# Nanobody mutations against a bacterial AsnC family transcriptional regulator

Target, an AsnC family transcriptional regulator: MATAMVLVTADPGKDRKVAQELKKIKGIEGVCLVSGLYDVVATVRGGSAEDILGTVYDKIRALPGVRGSHTMFCLEV

Starting nanobody (numbered sequentially, not by an antibody scheme): QVQLQESGGGLVQAGGSLRLSCAVSGSVFFIVEMDWYRQAPGKQRELVASLSSSGRTNYADSVKGRFTITRDNAKNTVYLQMNSLKPEDTAVYYCHAEIVLSIYNTDPYDYWGQGTQVTVSS

All structures and changes in binding described here are computed predictions, not experimental observations.

## Trial 1: Ser54Thr and Ile103Phe

The binder's Ser54, in CDR2, hydrogen bonds to target Asp58 through both backbone and side chain, while Ile103, in CDR3, rests against target Phe73. With both mutated, computed binding is essentially unchanged, and the starting design remains the parent sequence.

Phe103 reaches target Ala49 and Leu75 as well as Phe73, and binder Arg56 gains a salt bridge to Asp58. However, Thr54 lacks the backbone hydrogen bond, and binder Phe29 leaves target Glu50. The gains and losses may cancel.

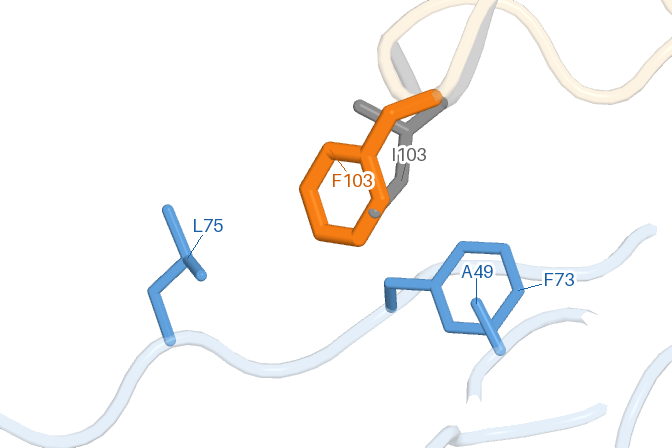
Ile103Phe beside target Ala49, Phe73 and Leu75, with the old side chain gray, the new one orange and target residues blue. These views use one predicted model apiece and draw its polar contacts as dashes; the discussion ignores those that don't recur across predictions.

## Trial 2: Thr106Ile

Thr106, in the binder's CDR3, hydrogen bonds to the backbone of target Thr71 and packs against Thr71 and Phe73, both strand residues. The mutant scores below the parent sequence and is dropped.

It has no reliable modelled pose. Isoleucine keeps threonine's branched shape but has no hydroxyl, so losing the bond to the strand is a plausible cause.

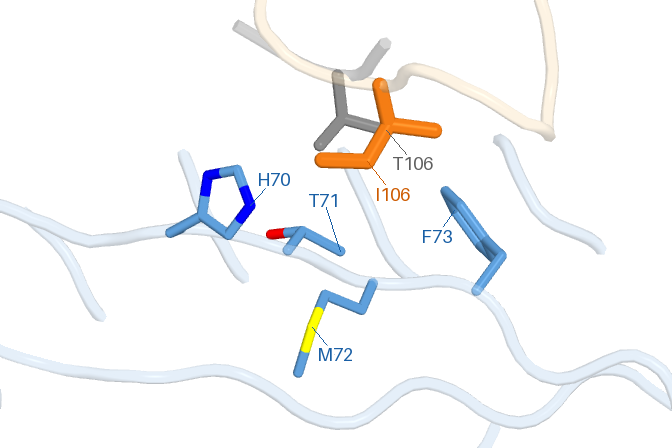
Thr106Ile with target His70, Thr71, Met72 and Phe73.

## Trial 3: Ser52Asp

The binder's Ser52, in CDR2, only grazes target Asp58. Aspartate here leaves the modelled interaction about as strong as before, and is not kept.

Asp52 puts a negative charge near Asp58, and binder Ser54 loses a hydrogen bond to that residue. New contacts may compensate: binder Arg56 bonds to the Asp58 backbone, and binder Val100 meets target Leu53.

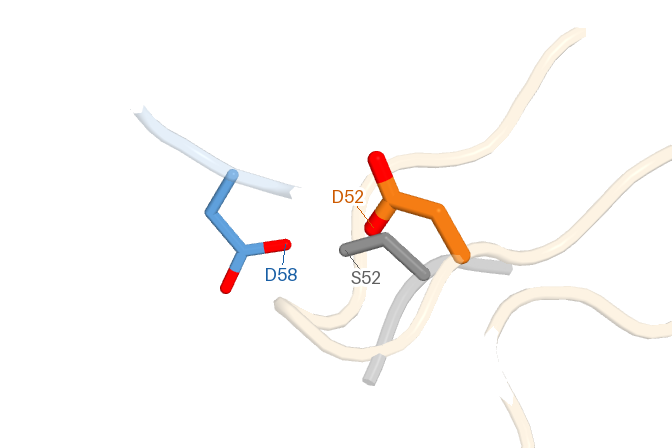
Ser52Asp next to target Asp58.

## Trial 4: Pro108Tyr

Pro108, in the binder's CDR3, lies against target Tyr57. The tyrosine variant outperforms in silico and becomes the parent sequence.

Tyr108 hydrogen bonds to the backbone of target Leu53 and packs against Val56, Tyr57 and Arg61 on the target's helix. A large ring tipped with a hydroxyl probably suits this spot because it both covers more surface and reaches a backbone partner. The binder's Glu33 and Glu98 now pack on Tyr57 too, although Glu33 sits close to the like charge of Asp58.

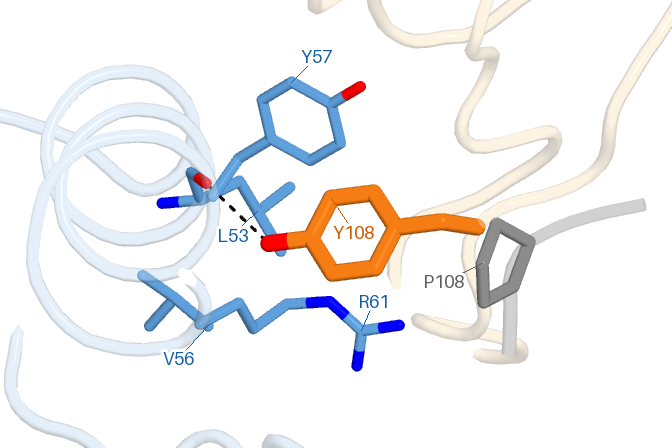
Pro108Tyr among target Leu53, Val56, Tyr57 and Arg61.

## Trial 5: Ile103Val

The binder's Ile103 packs against target Phe73. Shortening it to valine makes no real difference to computed binding, so isoleucine stays.

Val103 only brushes target Ala49 and Phe73. Together with the phenylalanine in trial 1, this suggests that the position tolerates hydrophobic side chains of different sizes.

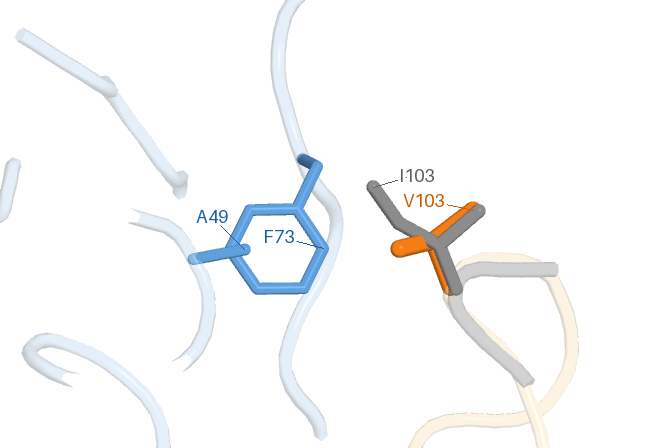
Ile103Val near target Ala49 and Phe73.

## Trial 6: Ser53Ile and Val100Ile

The binder's Ser53, in CDR2, makes glancing contact with target Gly54, and Val100, in CDR3, sits against target Leu53. With isoleucine at both, the modelled interaction gets weaker and the pair is discarded.

The variant cannot be placed with confidence. Both mutations add bulk near the target's helix, so crowding is possible, but neither can be singled out.

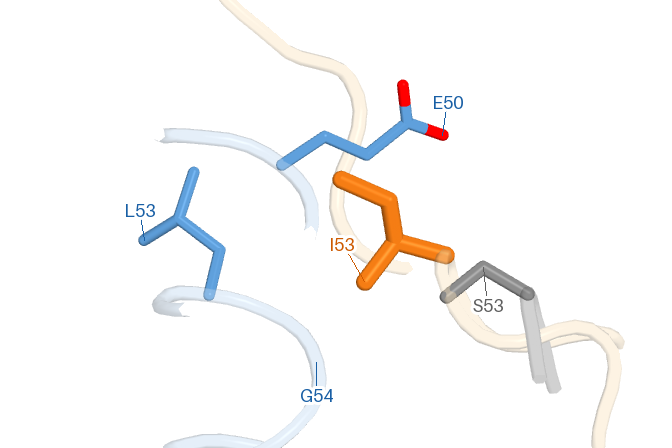
Ser53Ile with target Glu50, Leu53 and Gly54.

## Trial 7: Glu33Gln

Glu33, in the binder's CDR1, hydrogen bonds to and packs against target Tyr57, close to the negative Asp58. Computed binding goes down sharply with glutamine, and the parent sequence stands.

No dependable pose emerges. Removing a charge beside a like charge would ordinarily be expected to help, and the contacts do not explain the result.

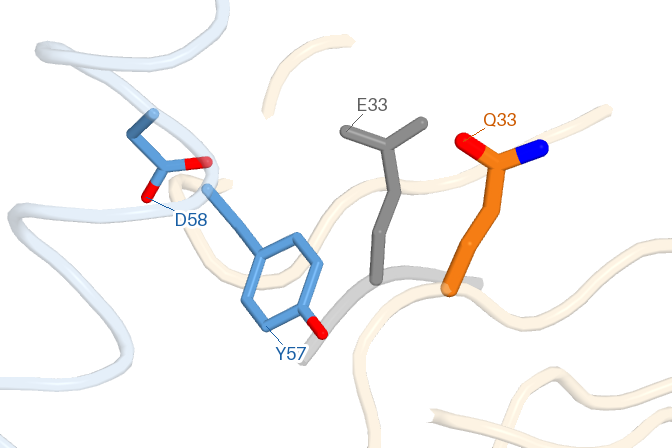
Glu33Gln beside target Tyr57 and Asp58.

## Trial 8: Ser52Met and Arg56Lys

In the current parent sequence, both CDR2 residues engage target Asp58, Ser52 by a hydrogen bond and Arg56 by a salt bridge. The double mutant scores far below the parent sequence and is set aside.

Its pose is uncertain. Methionine cannot replace serine's hydrogen bond, and lysine keeps the charge but has less reach and fewer donors than arginine. Either change could be responsible.

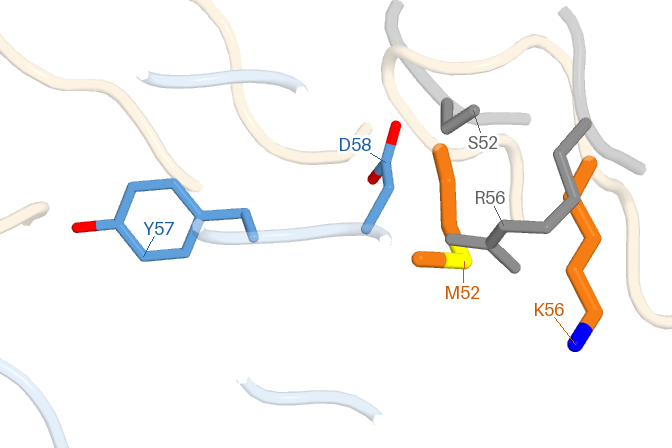
Ser52Met and Arg56Lys with target Tyr57 and Asp58.

## Trial 9: Val32Ala

The binder's Val32, in CDR1, packs against target Tyr57. The alanine variant underperforms heavily in silico, so valine is retained.

There is no trustworthy pose to inspect. With these particular neighbours, the smaller side chain may leave Tyr57 poorly supported.

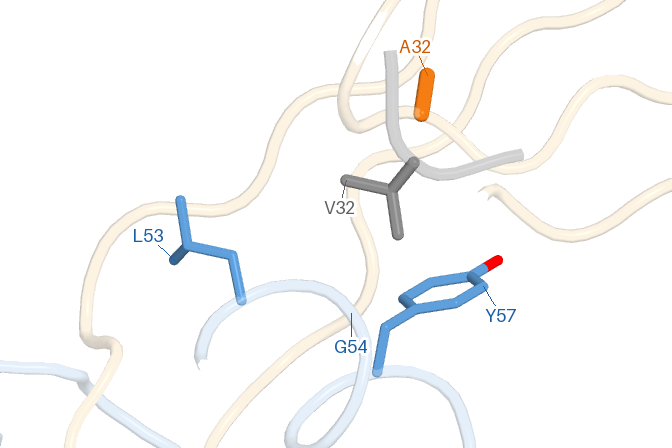
Val32Ala, laid onto the earlier design's pose, with target Leu53, Gly54 and Tyr57.

## Trial 10: Glu33Gln and Glu98Thr

The binder's Glu33 and Glu98, the latter in CDR3, both pack against target Tyr57. Glu33 also hydrogen bonds to it and lies near Asp58. The modelled interaction gets much stronger, and both mutations enter the parent sequence.

Gln33 still packs on Tyr57, without the charge conflict, while Thr98 packs on it and supplies a hydrogen bond. The gain comes even though binder Ser52 and Ser54 lose hydrogen bonds to Asp58. Since Glu33Gln alone fared badly, Glu98Thr makes the difference, though it is never tested by itself. Neutral polar groups probably suit the area around Tyr57 and Asp58 better than a pair of carboxylates.

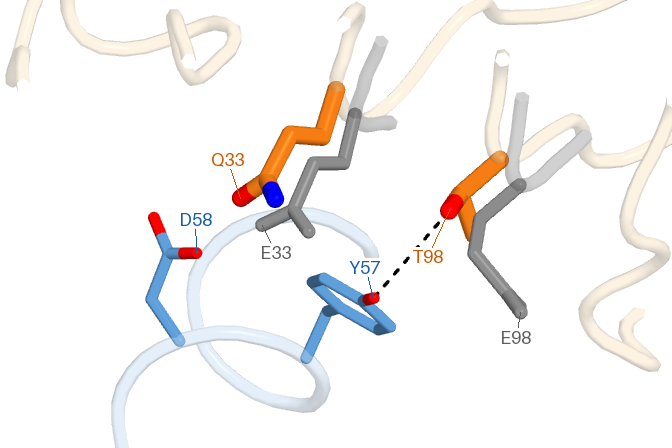
Glu33Gln and Glu98Thr beside target Tyr57 and Asp58.

## Trial 11: Ser53Ala, Thr106Asn and Tyr108Leu

The binder's Ser53 skims target Gly54. Thr106 bonds to the Thr71 backbone and now packs on target Leu53 and Phe73, while Tyr108 bonds to the Leu53 backbone and covers the adjacent helix. Computed binding falls steeply, and none of the mutations is kept.

The complex is not confidently modelled. Leucine cannot make tyrosine's hydrogen bond, and asparagine differs from threonine in shape, so both CDR3 anchors may be disturbed.

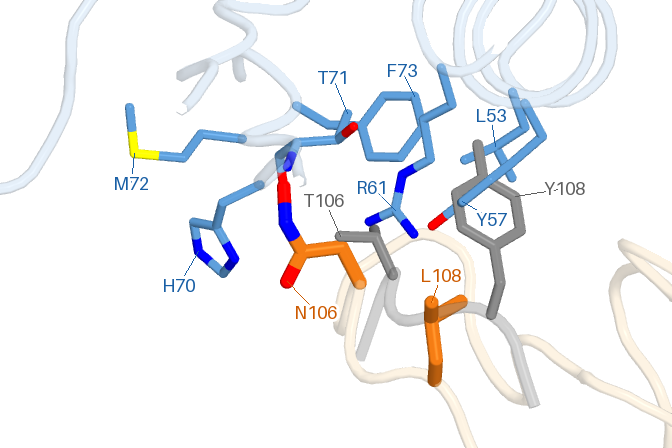
Thr106Asn and Tyr108Leu with target Leu53, Tyr57, Arg61 and His70 through Phe73.

## Trial 12: Phe29His and Thr106Leu

Phe29, in the binder's CDR1, packs against target Ala49, Glu50 and Leu53, and Thr106 holds the Thr71 backbone. This variant scores well below the parent sequence and goes no further.

His29 trades that packing for a hydrogen bond to Glu50. Leu106 packs on target Leu53, Thr71 and Phe73 but makes no backbone bond, and binder Ile103 loses Phe73. Echoing trial 2, this suggests that packing cannot replace the bond at 106, although histidine may share the blame.

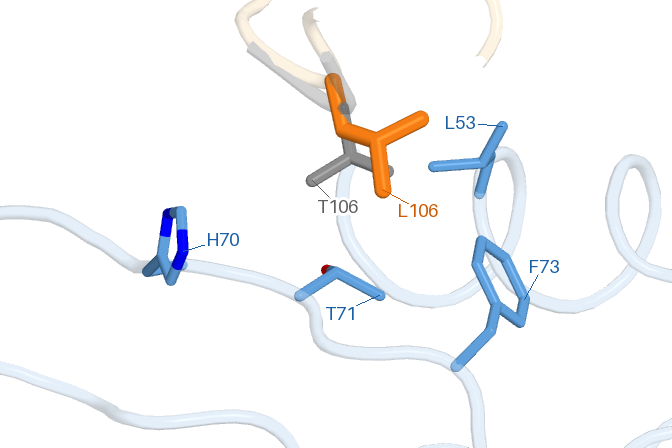
Thr106Leu with target Leu53, His70, Thr71 and Phe73.

## Trial 13: Phe30Glu, Ser53Thr and Thr106Ser

The binder's Phe30, in CDR1, lies on target Glu50 and Leu53. Ser53 is at the edge of target Gly54, and Thr106 contacts Leu53, Thr71 and Phe73. The modelled interaction gets much weaker, leaving the parent sequence in place.

No pose is convincing. Glu30 would replace an aromatic ring with a negative charge near Glu50, a likely penalty. Ser106 keeps a hydroxyl but gives up a methyl group, and its own effect cannot be separated.

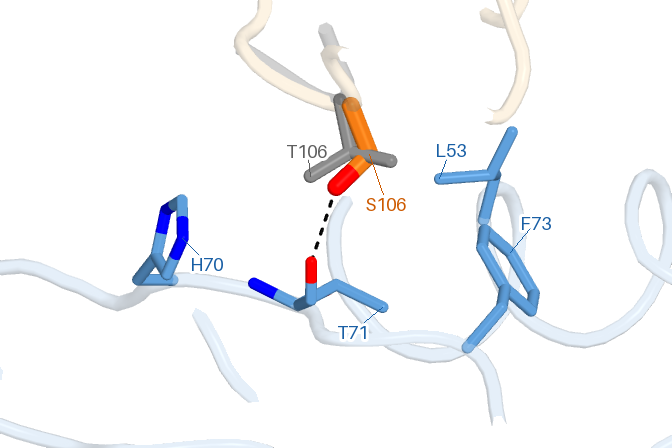
Thr106Ser with target Leu53, His70, Thr71 and Phe73.

## Trial 14: Val32Ala

The binder's Val32 still packs on target Tyr57, now alongside Gln33 and Thr98. Computed binding goes down by a wide margin, and the mutation is not adopted.

The pose is again unreliable. Evidently the changes at 33 and 98 are not enough to accommodate alanine.

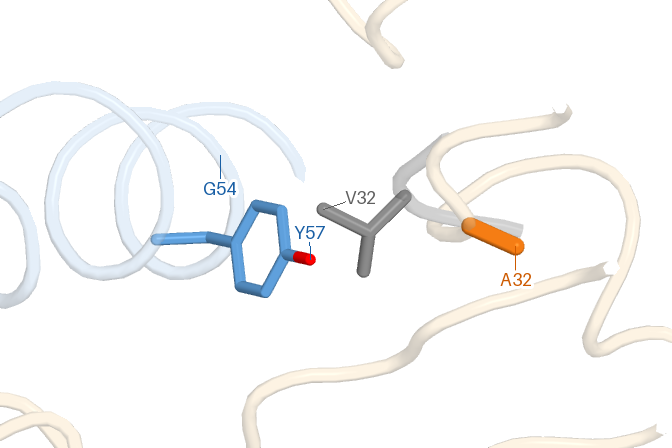
Val32Ala, laid onto the earlier design's pose, with target Gly54 and Tyr57.

## Trial 15: Phe29Leu and Ser52Arg

The binder's Phe29 covers target Ala49, Glu50 and Leu53, while Ser52 now has only marginal contact with target Asp58. The pair scores level with the parent sequence, which is unchanged.

Arg52 packs against Asp58 and forms a salt bridge with it, but Leu29 only lightly touches Glu50 and Leu53. Better charge pairing may be offset by lost packing.

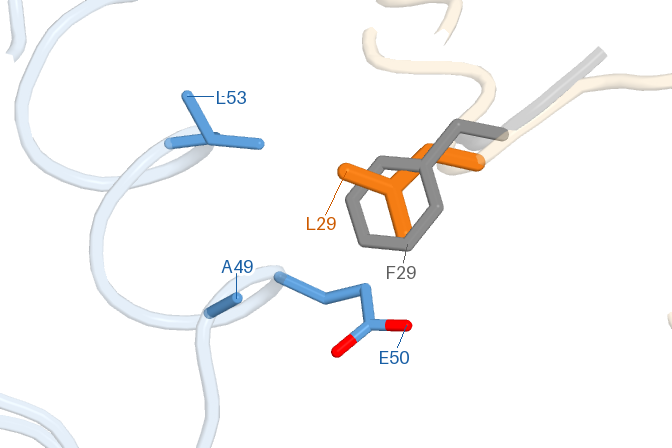
Phe29Leu near target Ala49, Glu50 and Leu53.

## Trial 16: Val32Leu, Gln33Tyr and Thr106Lys

The binder's Val32 and Gln33 both pack on target Tyr57, and Thr106 bonds to the Thr71 backbone. In silico the triple mutant underperforms by a large margin, and it is discarded.

Its placement is uncertain. Larger side chains may crowd Tyr57, and a long, charged lysine is an unlikely substitute for threonine against the strand. The effects cannot be told apart.

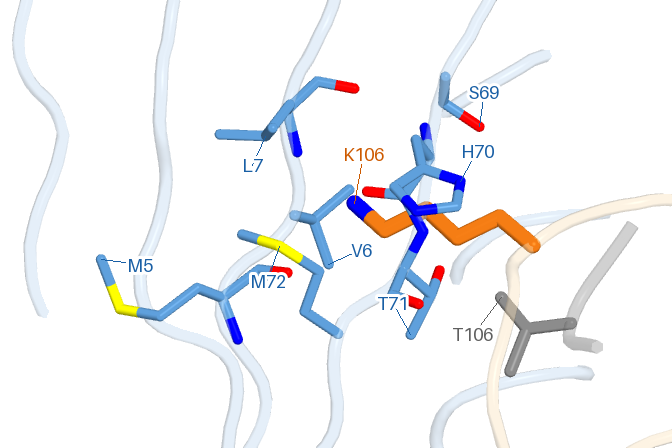
Thr106Lys, laid onto the earlier design's pose, with target Met5 through Leu7 and Ser69 through Met72.

## Trial 17: Gln33Arg, Thr98Asp and Tyr108Pro

All of these binder residues pack on target Tyr57. Thr98 also hydrogen bonds to it, and Tyr108 to the Leu53 backbone. The variant scores far below the parent sequence and is not carried forward.

No credible pose results. Proline undoes the mutation from trial 4, and the other two put charges back around Tyr57. Any of them could contribute.

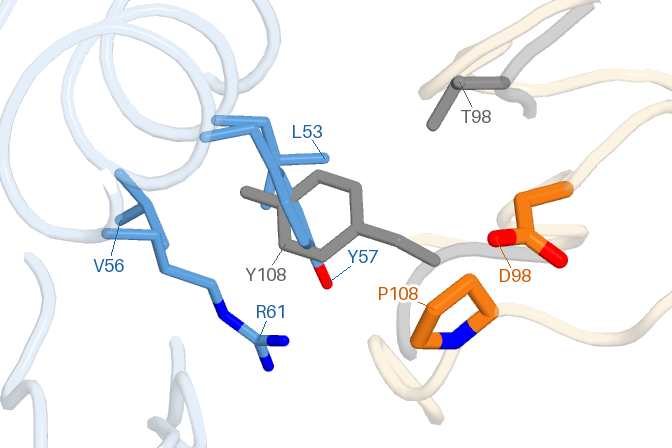
Tyr108Pro and Thr98Asp with target Leu53, Val56, Tyr57 and Arg61.

## Trial 18: Phe29Leu, Val32Ala and Ser52Arg

The binder's Phe29 packs on target Ala49, Glu50 and Leu53, Val32 packs on Tyr57, and Ser52 just reaches Asp58. Computed binding goes up, and all three mutations join the parent sequence.

Leu29 packs on Leu53, Ala32 keeps contact with Tyr57, and Arg52 forms a salt bridge with Asp58. Binder Phe30 gains target Gly54 and Gln33 hydrogen bonds to Tyr57, while Thr98 loses its bond to Tyr57 and Thr106 leaves Leu53.

Only Val32Ala separates this variant from trial 15, so a mutation that twice lowered predicted binding by itself helps here. Perhaps the smaller side chains let CDR1 settle closer to the helix while Arg52 steadies the pose.

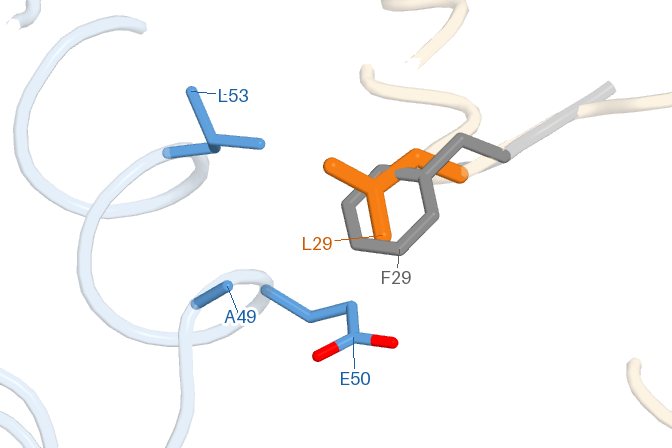
Phe29Leu with target Ala49, Glu50 and Leu53.

## The final design

The design from trial 18 is the best overall and scores far above the start, with a confidently predicted interface. It carries Phe29Leu, Val32Ala, Glu33Gln, Ser52Arg, Glu98Thr and Pro108Tyr.

Final sequence: QVQLQESGGGLVQAGGSLRLSCAVSGSVLFIAQMDWYRQAPGKQRELVASLRSSGRTNYADSVKGRFTITRDNAKNTVYLQMNSLKPEDTAVYYCHATIVLSIYNTDYYDYWGQGTQVTVSS

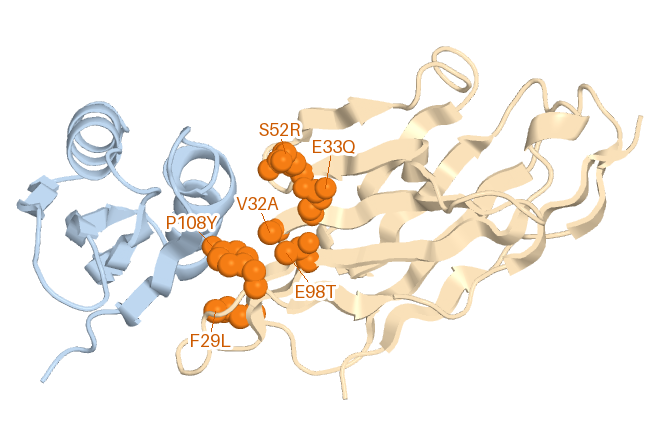
The final complex, with the target pale blue, the binder pale orange and side chains that differ from the start as orange spheres.

## What the target wants from a binder

The predictions favor a binder that surrounds target Tyr57 and covers Leu53. Tyrosine at binder position 108 provides both packing along the helix and a bond to the Leu53 backbone. Neutral polar residues at 33 and 98, glutamine and threonine together, suit Tyr57. Hydrophobic side chains at 29, 30 and 100 cover Leu53.

On the target's strand, the predictions favor threonine at binder position 106, bonded to the Thr71 backbone. Every variant that replaces it underperforms, though only isoleucine is tested alone. Position 103, against target Phe73, appears tolerant of hydrophobic size, and binder Tyr104 extends the interface to target Leu75.

Arginine at binder position 52 pairs with target Asp58, but the computed gain appears only with Leu29 and Ala32 both present. Alanine at 32 and glutamine at 33 are each disfavored without their partner mutations.

The predictions argue against removing the hydrogen bonds at 106 and 108, and against a pair of acidic residues at 33 and 98. More tentatively, since these changes come only in combinations, they disfavor added bulk at 32, 33, 53 and 100 and polar replacements at 29 and 30.